# Mutations in a minibinder against a Flavobacterium columnare protein

The target is the Immunity protein 35 domain-containing protein from Flavobacterium columnare.

Target sequence: MLTDQEMLKVAERYLEKRKGTKTIDVIIEGIYKKPYGNIYSYQSKDYIDTGNFNKSLVGNAPFLVEKETGRVVQFSTSTILEEEIKAYENGTIGKSLDLYWYPDEDRFDYK

Starting binder sequence: METYRLTIEPLPGGEAKVTVENEERRVVARVQVKDREQALMAAIKLYLSVVSGDPDIPYDVSDKSVSLDGNDVTIN

In silico complex, binder last:
């Protein structure tokens, strides 16, 4: 089982992976704790620092780091977070090719 | 030519919901903004994230204009 700090490190690695070669800096703006892991939201550092909405990210859905494995689950932007959480908990979350990220393998998958 | 429909729905408390639908009227992206005055900028940004497939770009929309006609959003 990962600690909160271990899950946070996975979250930061996931964001760095998504950043790739882009120069934008993002920061985690919210943490929602669940028995099965932590859900992270993130935003542009420039927007947080300045309040300039033109610097903001829009359409960037939160993601879950699973406590047992460190697997990342990327929620969809097509519905609200509450509905994505319910779908995850009920085992009905929609599949996509990048739904899961396996940090040890640095691999995206839908299983 | 992109065939997405953008809508802005006002919500209580000065908030707004911005929605992008595809040609089949299915929602492909949605956000809620705390400040209704930001809804037009958010609509452009959300649209660009859908078209590009990359939500992690702070799309600059300061030089864009947007027109509303009922449910229709036009980016000039």
């Amino acid at each position: 089982m990962l600690t909160d700090q271990e899950m946070l490190k996975v979250a930061e690695r996931y964001l760095e992976k998504r950043k790739g070669t882009k120069t934008i800096d993002v920061i985690i703006e919210g943490i929602y704790k669940k028995p099965y892991g932590n859900i992270y939201s993130y935003q542009s550092k420039d927007y947080i620092d300045t309040g300039n909405f033109n610097k903001s990210l829009v359409g960037n859905a939160p993601f879950l780091v699973e406590k047992e494995t460190g697997r990342v689950v990327q929620f969809s932007t097509s519905t609200i977070l509450e509905e994505e959480i319910k779908a995850y908990e009920n085992g009905t979350i929609g599949k996509s090719l990048d739904l899961y990220w396996y940090p040890d393998e640095d691999r995206f998958d839908y299983k | 030519m992109e065939t997405y429909r953008l809508t802005i729905e006002p919500l209580p408390g000065g908030e707004a919901k911005v929605t992008v639908e595809n040609e089949e009227r299915r929602v492909v992206a949605r956000v809620q903004v705390k400040d209704r005055e930001q809804a037009l900028m958010a609509a452009i940004k959300l649209y660009l994230s859908v078209v590009s497939g990359d939500p992690d770009i702070p799309y600059d929309v300061s030089d864009k204009s947007v027109s509303l006609d009922g449910n229709d959003v036009t980016i000039n």

All structures and outcomes described here come from computation, and none reflects a measured affinity.

## Lys45Arg

Lys45, in the binder's helix, lies against target Phe53, Asn54 and Val58 and hydrogen-bonds to the backbone of Asn54 and Ser56. Replacing it with arginine is strongly disfavored by the calculation. No reliable binding mode emerges. Since the charge is preserved, the broader guanidinium group may simply not fit where the lysine amine does.

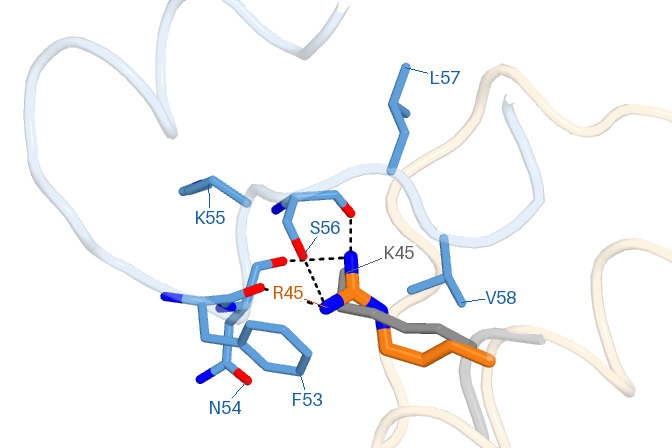
Lys45Arg is shown with the old side chain in gray, the new one in orange and target residues Phe53 through Val58 in blue. Here and below, any dashes link polar atoms that lie close in one sampled model; the text counts only contacts that most of the models share.

## Lys45Glu

This candidate puts glutamate in place of the same backbone-binding lysine. It ranks far lower, and its placement on the target is uncertain. A carboxylate cannot donate hydrogen bonds and would probably repel the target's backbone carbonyls.

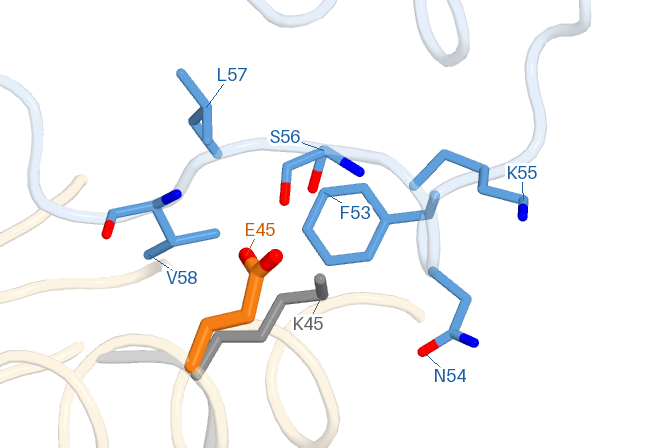
Lys45Glu is laid onto the earlier design's pose, beside target Phe53 through Val58.

## Lys45Asn + Pro58Met

Binder Lys45 becomes asparagine, while Pro58, a loop residue touching target Ile24, Lys55 and Leu57, becomes methionine. The predicted effect is strongly negative, with no dependable model of the complex. Asparagine may be too short to reach the target backbone, although the loss of proline could also contribute.

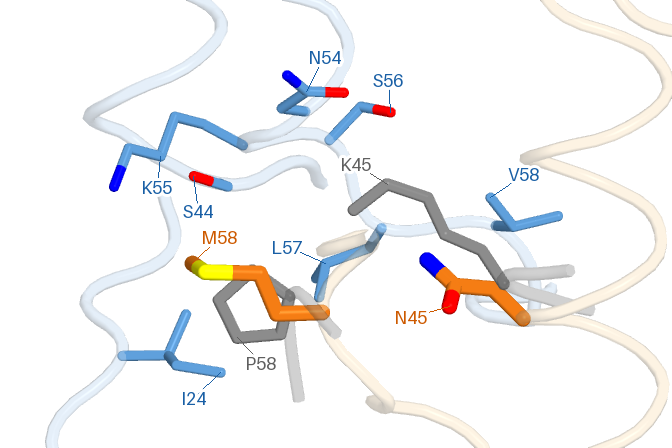
Lys45Asn + Pro58Met appears with target Ile24, Ser44 and Asn54 through Val58.

## Arg30Leu

Arg30, in the binder's third strand, pairs its backbone with that of target Thr77 and hydrogen-bonds to Thr79. Leucine here is favored, and this candidate replaces the starting sequence as the working design. Leu30 keeps the backbone pairing and rests against target Ser78 and Thr79, suggesting that compact nonpolar packing suits this loop better than a long, charged side chain.

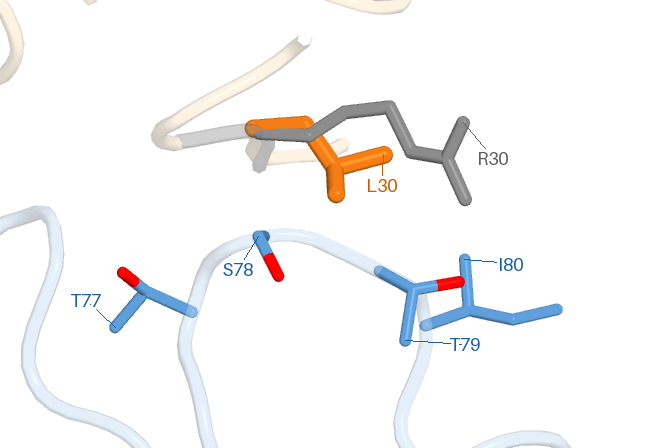
Arg30Leu is drawn next to target Thr77, Ser78, Thr79 and Ile80.

## Ser62Thr

Threonine replaces Ser62, a binder loop residue that only grazes target Asn54. The ranking is essentially unchanged, and the mutation is not kept. Thr62 makes fuller contact with Asn54, apparently too small a gain to matter.

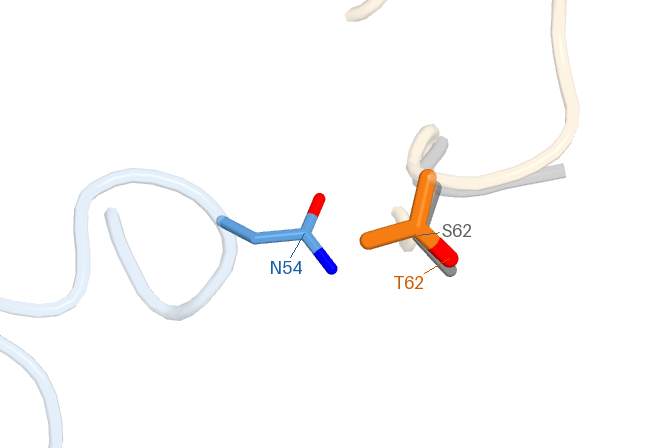
Ser62Thr is shown beside target Asn54.

## Ser52Thr

Ser52, in the binder's helix, has no consistent contact with the target. The calculation is indifferent to threonine here, so serine stays. Thr52 also remains off the interface, and a new contact between binder Pro55 and target Gly59 brings no evident benefit.

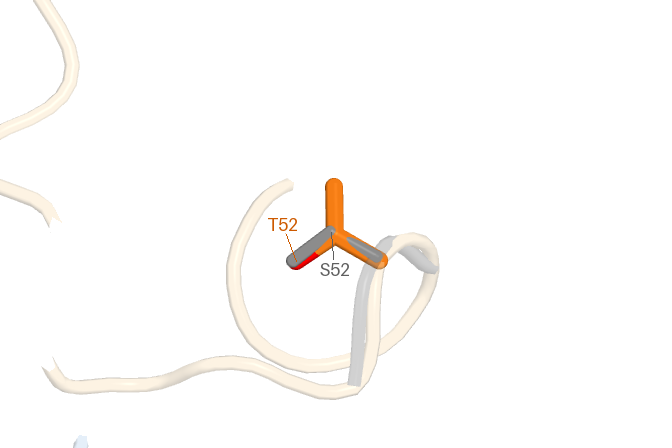
Ser52Thr is shown with no target residue near enough to draw.

## Leu46Phe + Asp56Tyr

Binder Leu46 touches target Val58 from the helix, while loop residue Asp56 forms a salt bridge with target Arg18 and both contacts and hydrogen-bonds to Tyr42. With phenylalanine and tyrosine in their places, the candidate is expected to be a much weaker binder.

Phe46 reaches target Val58 and Gly59, but Tyr56 merely leans on Arg18. The backbone pairing with target Thr77 moves from binder Leu30 to Val28, and binder Val31 and Lys45 lose touch with target Val58 and Phe53, respectively. The lost polar bonds and shifted strand are plausible causes, though neither mutation is isolated.

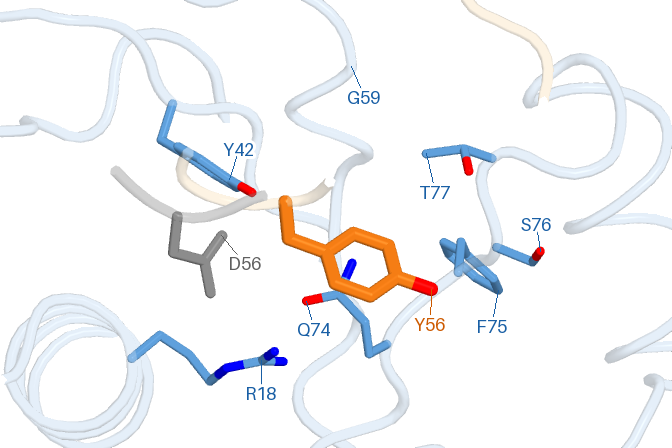
Asp56Tyr is shown near target residues including Arg18, Tyr42 and Thr77, with the old binder laid onto the new pose.

## Lys64Tyr

Tyrosine replaces Lys64, a binder loop residue without a lasting target contact. The candidate ranks higher and becomes the working design, retaining Leu30. Tyr64 does not engage the target either, and binder Met41 loses contact with target Asn54, so the contacts do not explain the gain.

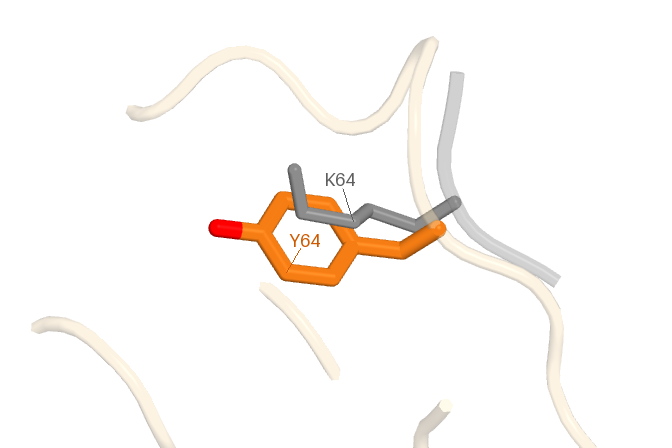
Lys64Tyr appears without target residues, as none is close enough.

## Pro55Asn

In the working design, loop residue Pro55 sits against target Gly59 and Asn60. Asparagine at this position is expected to hurt. It keeps those contacts and adds a hydrogen bond to the Gly59 backbone, but binder Val27 parts from target Ser78. Proline's rigidity may be worth more to the loop than the added bond.

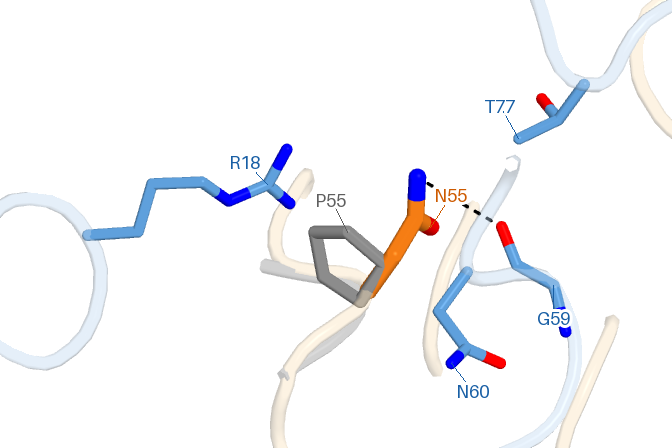
Pro55Asn is drawn with target Arg18, Gly59, Asn60 and Thr77.

## Ile57Val + Val61Ile

These mutations shorten binder Ile57, which touches target Lys22, and enlarge binder Val61, whose backbone hydrogen-bonds to target Asn54. The calculation disfavors the pair. Val57 only brushes target Lys22 and Leu57, while Ile61 keeps the backbone bond. Binder Ser62 gains a hydrogen bond to Asn54, and binder Ala42 loses target Phe53. Looser packing at position 57 may be responsible, but the effects cannot be separated.

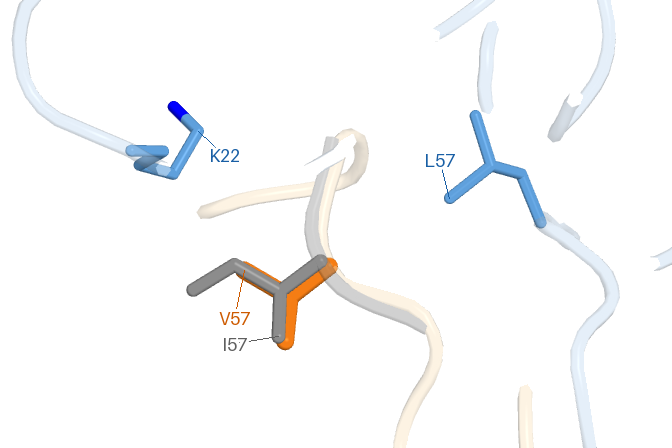
Ile57Val is shown with target Lys22 and Leu57.

## Val27Leu

Val27, just before the binder's third strand, contacts target Ser78. With leucine there, the candidate ranks lower. Leu27 hardly reaches target Thr77, whose backbone partner switches from binder Leu30 to Val28. Binder Arg26 gains a bond to the Ser78 backbone, but binder Val31 leaves target Val58. The longer side chain seems to push the strand into a less favorable alignment.

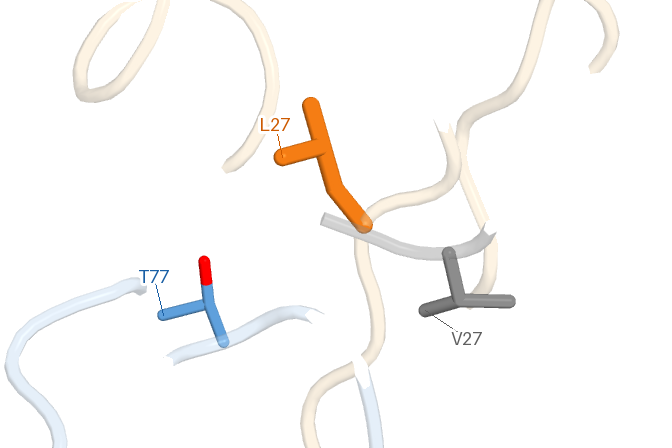
Val27Leu is shown beside target Thr77, with the old binder laid onto the new pose.

## Val28His

Histidine replaces binder Val28, a strand residue in marginal contact with target Thr77 and Ser78. The predicted effect is negative. His28 takes over the Thr77 pairing and the target Thr79 contact from binder Leu30, while binder Val27 slides from Ser78 to Thr77. Binder Val31 and Val33 now reach target Phe53, which apparently does not compensate for the displaced strand.

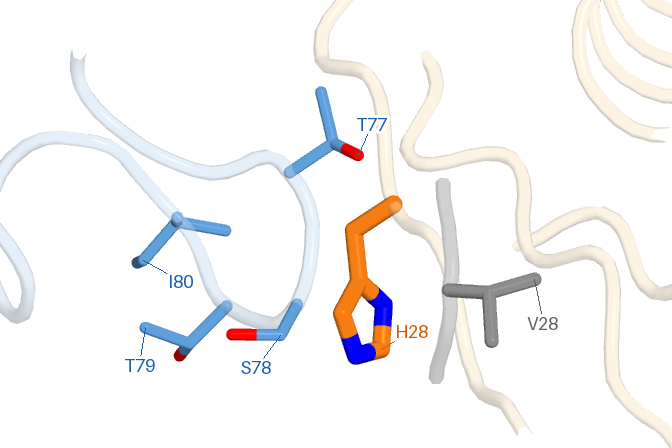
Val28His appears with target Thr77 through Ile80, with the old binder superposed on the new pose.

## Lys45Arg + Asp56Thr

This candidate alters both binder Lys45, which bonds to the target backbone, and binder Asp56, the partner of target Arg18 and Tyr42. It ranks far below the working design and yields no trustworthy pose. Lys45Arg, strongly disfavored alone, could account for this, so the cost of threonine is unknown.

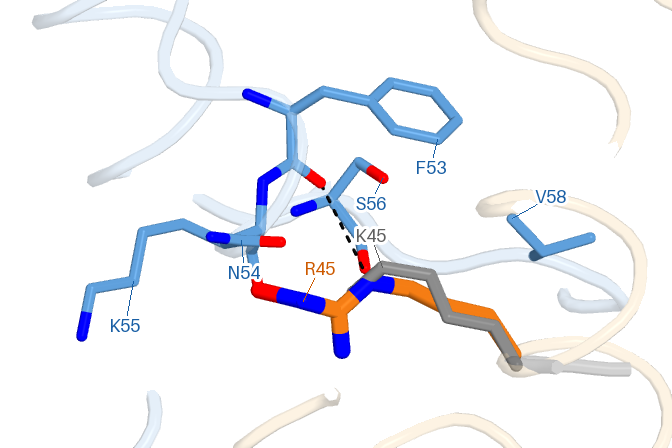
Lys45Arg is drawn among target Phe53, Asn54, Lys55, Ser56 and Val58.

## Asp54Tyr

Binder loop residue Asp54 forms a salt bridge with target Lys22. The tyrosine variant is expected to be a weaker binder. Tyr54 makes only glancing contact with Lys22, and binder Pro55 loses target Asn60. Removing the charge pair is the likely cause.

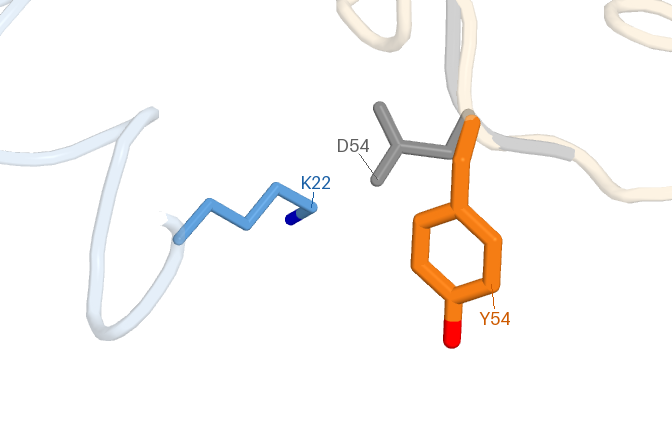
Asp54Tyr is shown next to target Lys22.

## Asp60Tyr

Tyrosine replaces Asp60, which hydrogen-bonds to target Asn54 from the same binder loop. This mutation is expected to hurt considerably. Tyr60 lies against Asn54 without the hydrogen bond. Binder Met41 regains contact with Asn54, while binder Val27 loses target Ser78. The site probably needs a small hydrogen-bond acceptor more than extra surface.

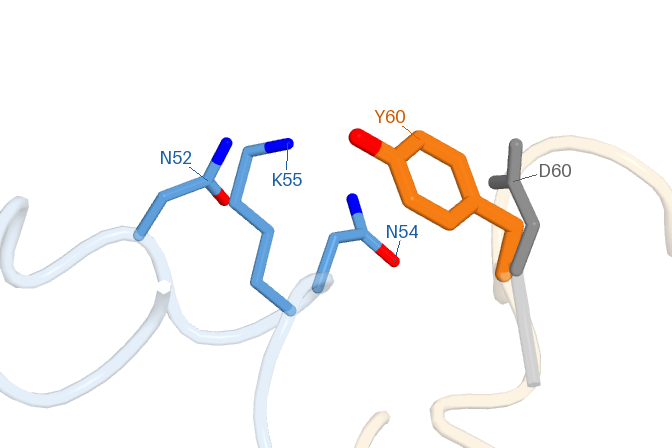
Asp60Tyr appears with target Asn52, Asn54 and Lys55.

## Ala16His + Ser62Thr

Ala16, in the binder's second strand, has no persistent target contact, and binder Ser62 just skims target Asn54. Changing them to histidine and threonine has a positive predicted effect, and both join the working design.

Thr62 now hydrogen-bonds to Asn54, His16 stays off the interface, and binder Leu30 loses contact with target Thr79. The new bond may help, but Ser62Thr alone is neutral in an earlier background, so neither mutation can be credited individually.

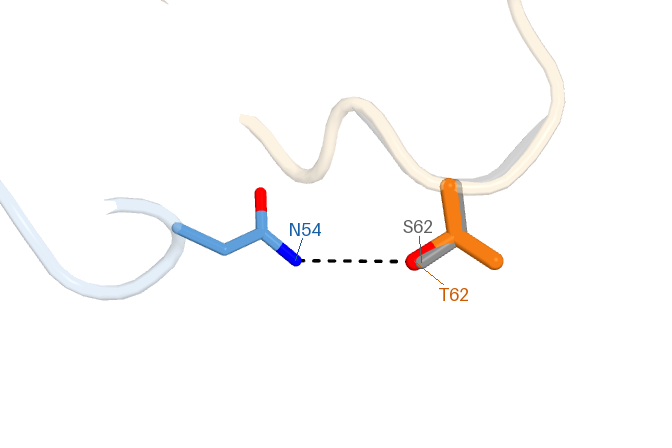
Ser62Thr is drawn with target Asn54.

## Val27Tyr

Binder Val27, still resting on target Ser78, becomes tyrosine. The calculation strongly disfavors this candidate. Tyr27 scarcely meets target Thr77, whose backbone pairing again passes from binder Leu30 to Val28. Binder Arg26 bonds to the Ser78 backbone, and binder Ala42 loses target Val58. As with leucine, added bulk appears to force the strand out of alignment.

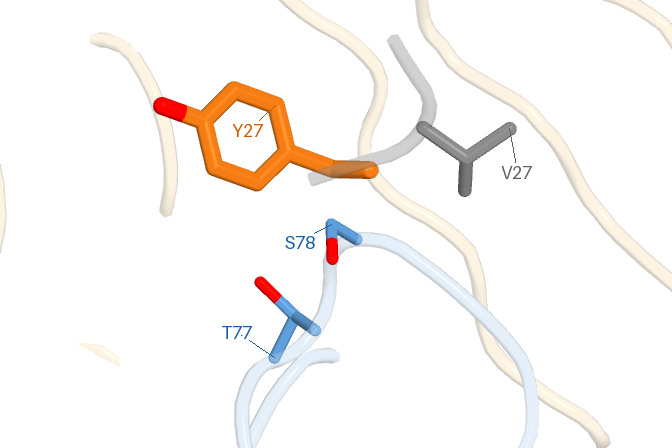
Val27Tyr is shown near target Thr77 and Ser78, with the old binder laid onto the new pose.

## Tyr59Thr

Threonine replaces Tyr59, a binder loop residue in faint contact with target Asn54. The candidate ranks lower. Thr59 is just as peripheral, and binder Val61 gains packing against Asn54. However, binder Val28 loses a hydrogen bond to target Thr77, and binder Lys45 and Pro55 lose target Phe53 and Asn60, respectively. These scattered changes suggest that the tyrosine ring supports the binder's own shape.

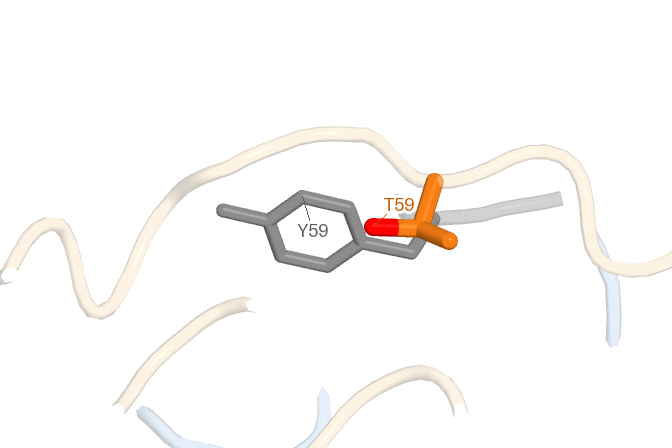
Tyr59Thr is shown with no target residue within drawing range.

## Arg30Leu + Lys64Tyr + Ala16His + Ser62Thr

The best design overall carries these four mutations. It ranks far higher than the starting design, and its interface is predicted with confidence.

Final binder sequence: METYRLTIEPLPGGEHKVTVENEERRVVALVQVKDREQALMAAIKLYLSVVSGDPDIPYDVTDYSVSLDGNDVTIN

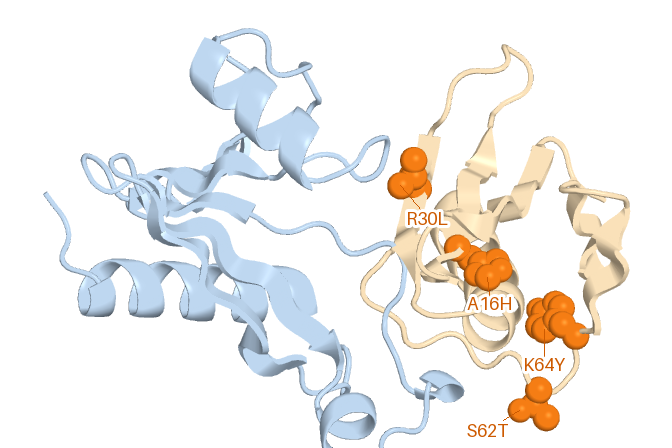
The final complex shows the target in pale blue and the binder in pale orange, with side chains that differ from the start as orange spheres.

For this target, the predictions favor a helix that presents Lys45 to the backbone of target Asn54 and Ser56. Every candidate lacking this lysine is strongly disfavored. Around it, binder Val31, Gln38, Met41, Ala42 and Leu46 cover target Phe53 and Val58.

In the following binder loop, the predictions favor short acidic side chains: Asp54 for target Lys22, Asp60 for target Asn54 and, on evidence from paired mutations only, Asp56 for target Arg18 and Tyr42. They also favor keeping binder Pro55 and Tyr59, possibly for loop shape. Binder Ile57 and Pro58 supply nonpolar packing, while Thr62 and the Val61 backbone bond to target Asn54.

Along target Thr77 to Thr79, the preferred arrangement has compact valines at binder positions 27 and 28, with Leu30 pairing its backbone with Thr77. The calculations argue against larger residues that shift this strand, tyrosine in place of the interface aspartates, and even a charge-preserving replacement of Lys45.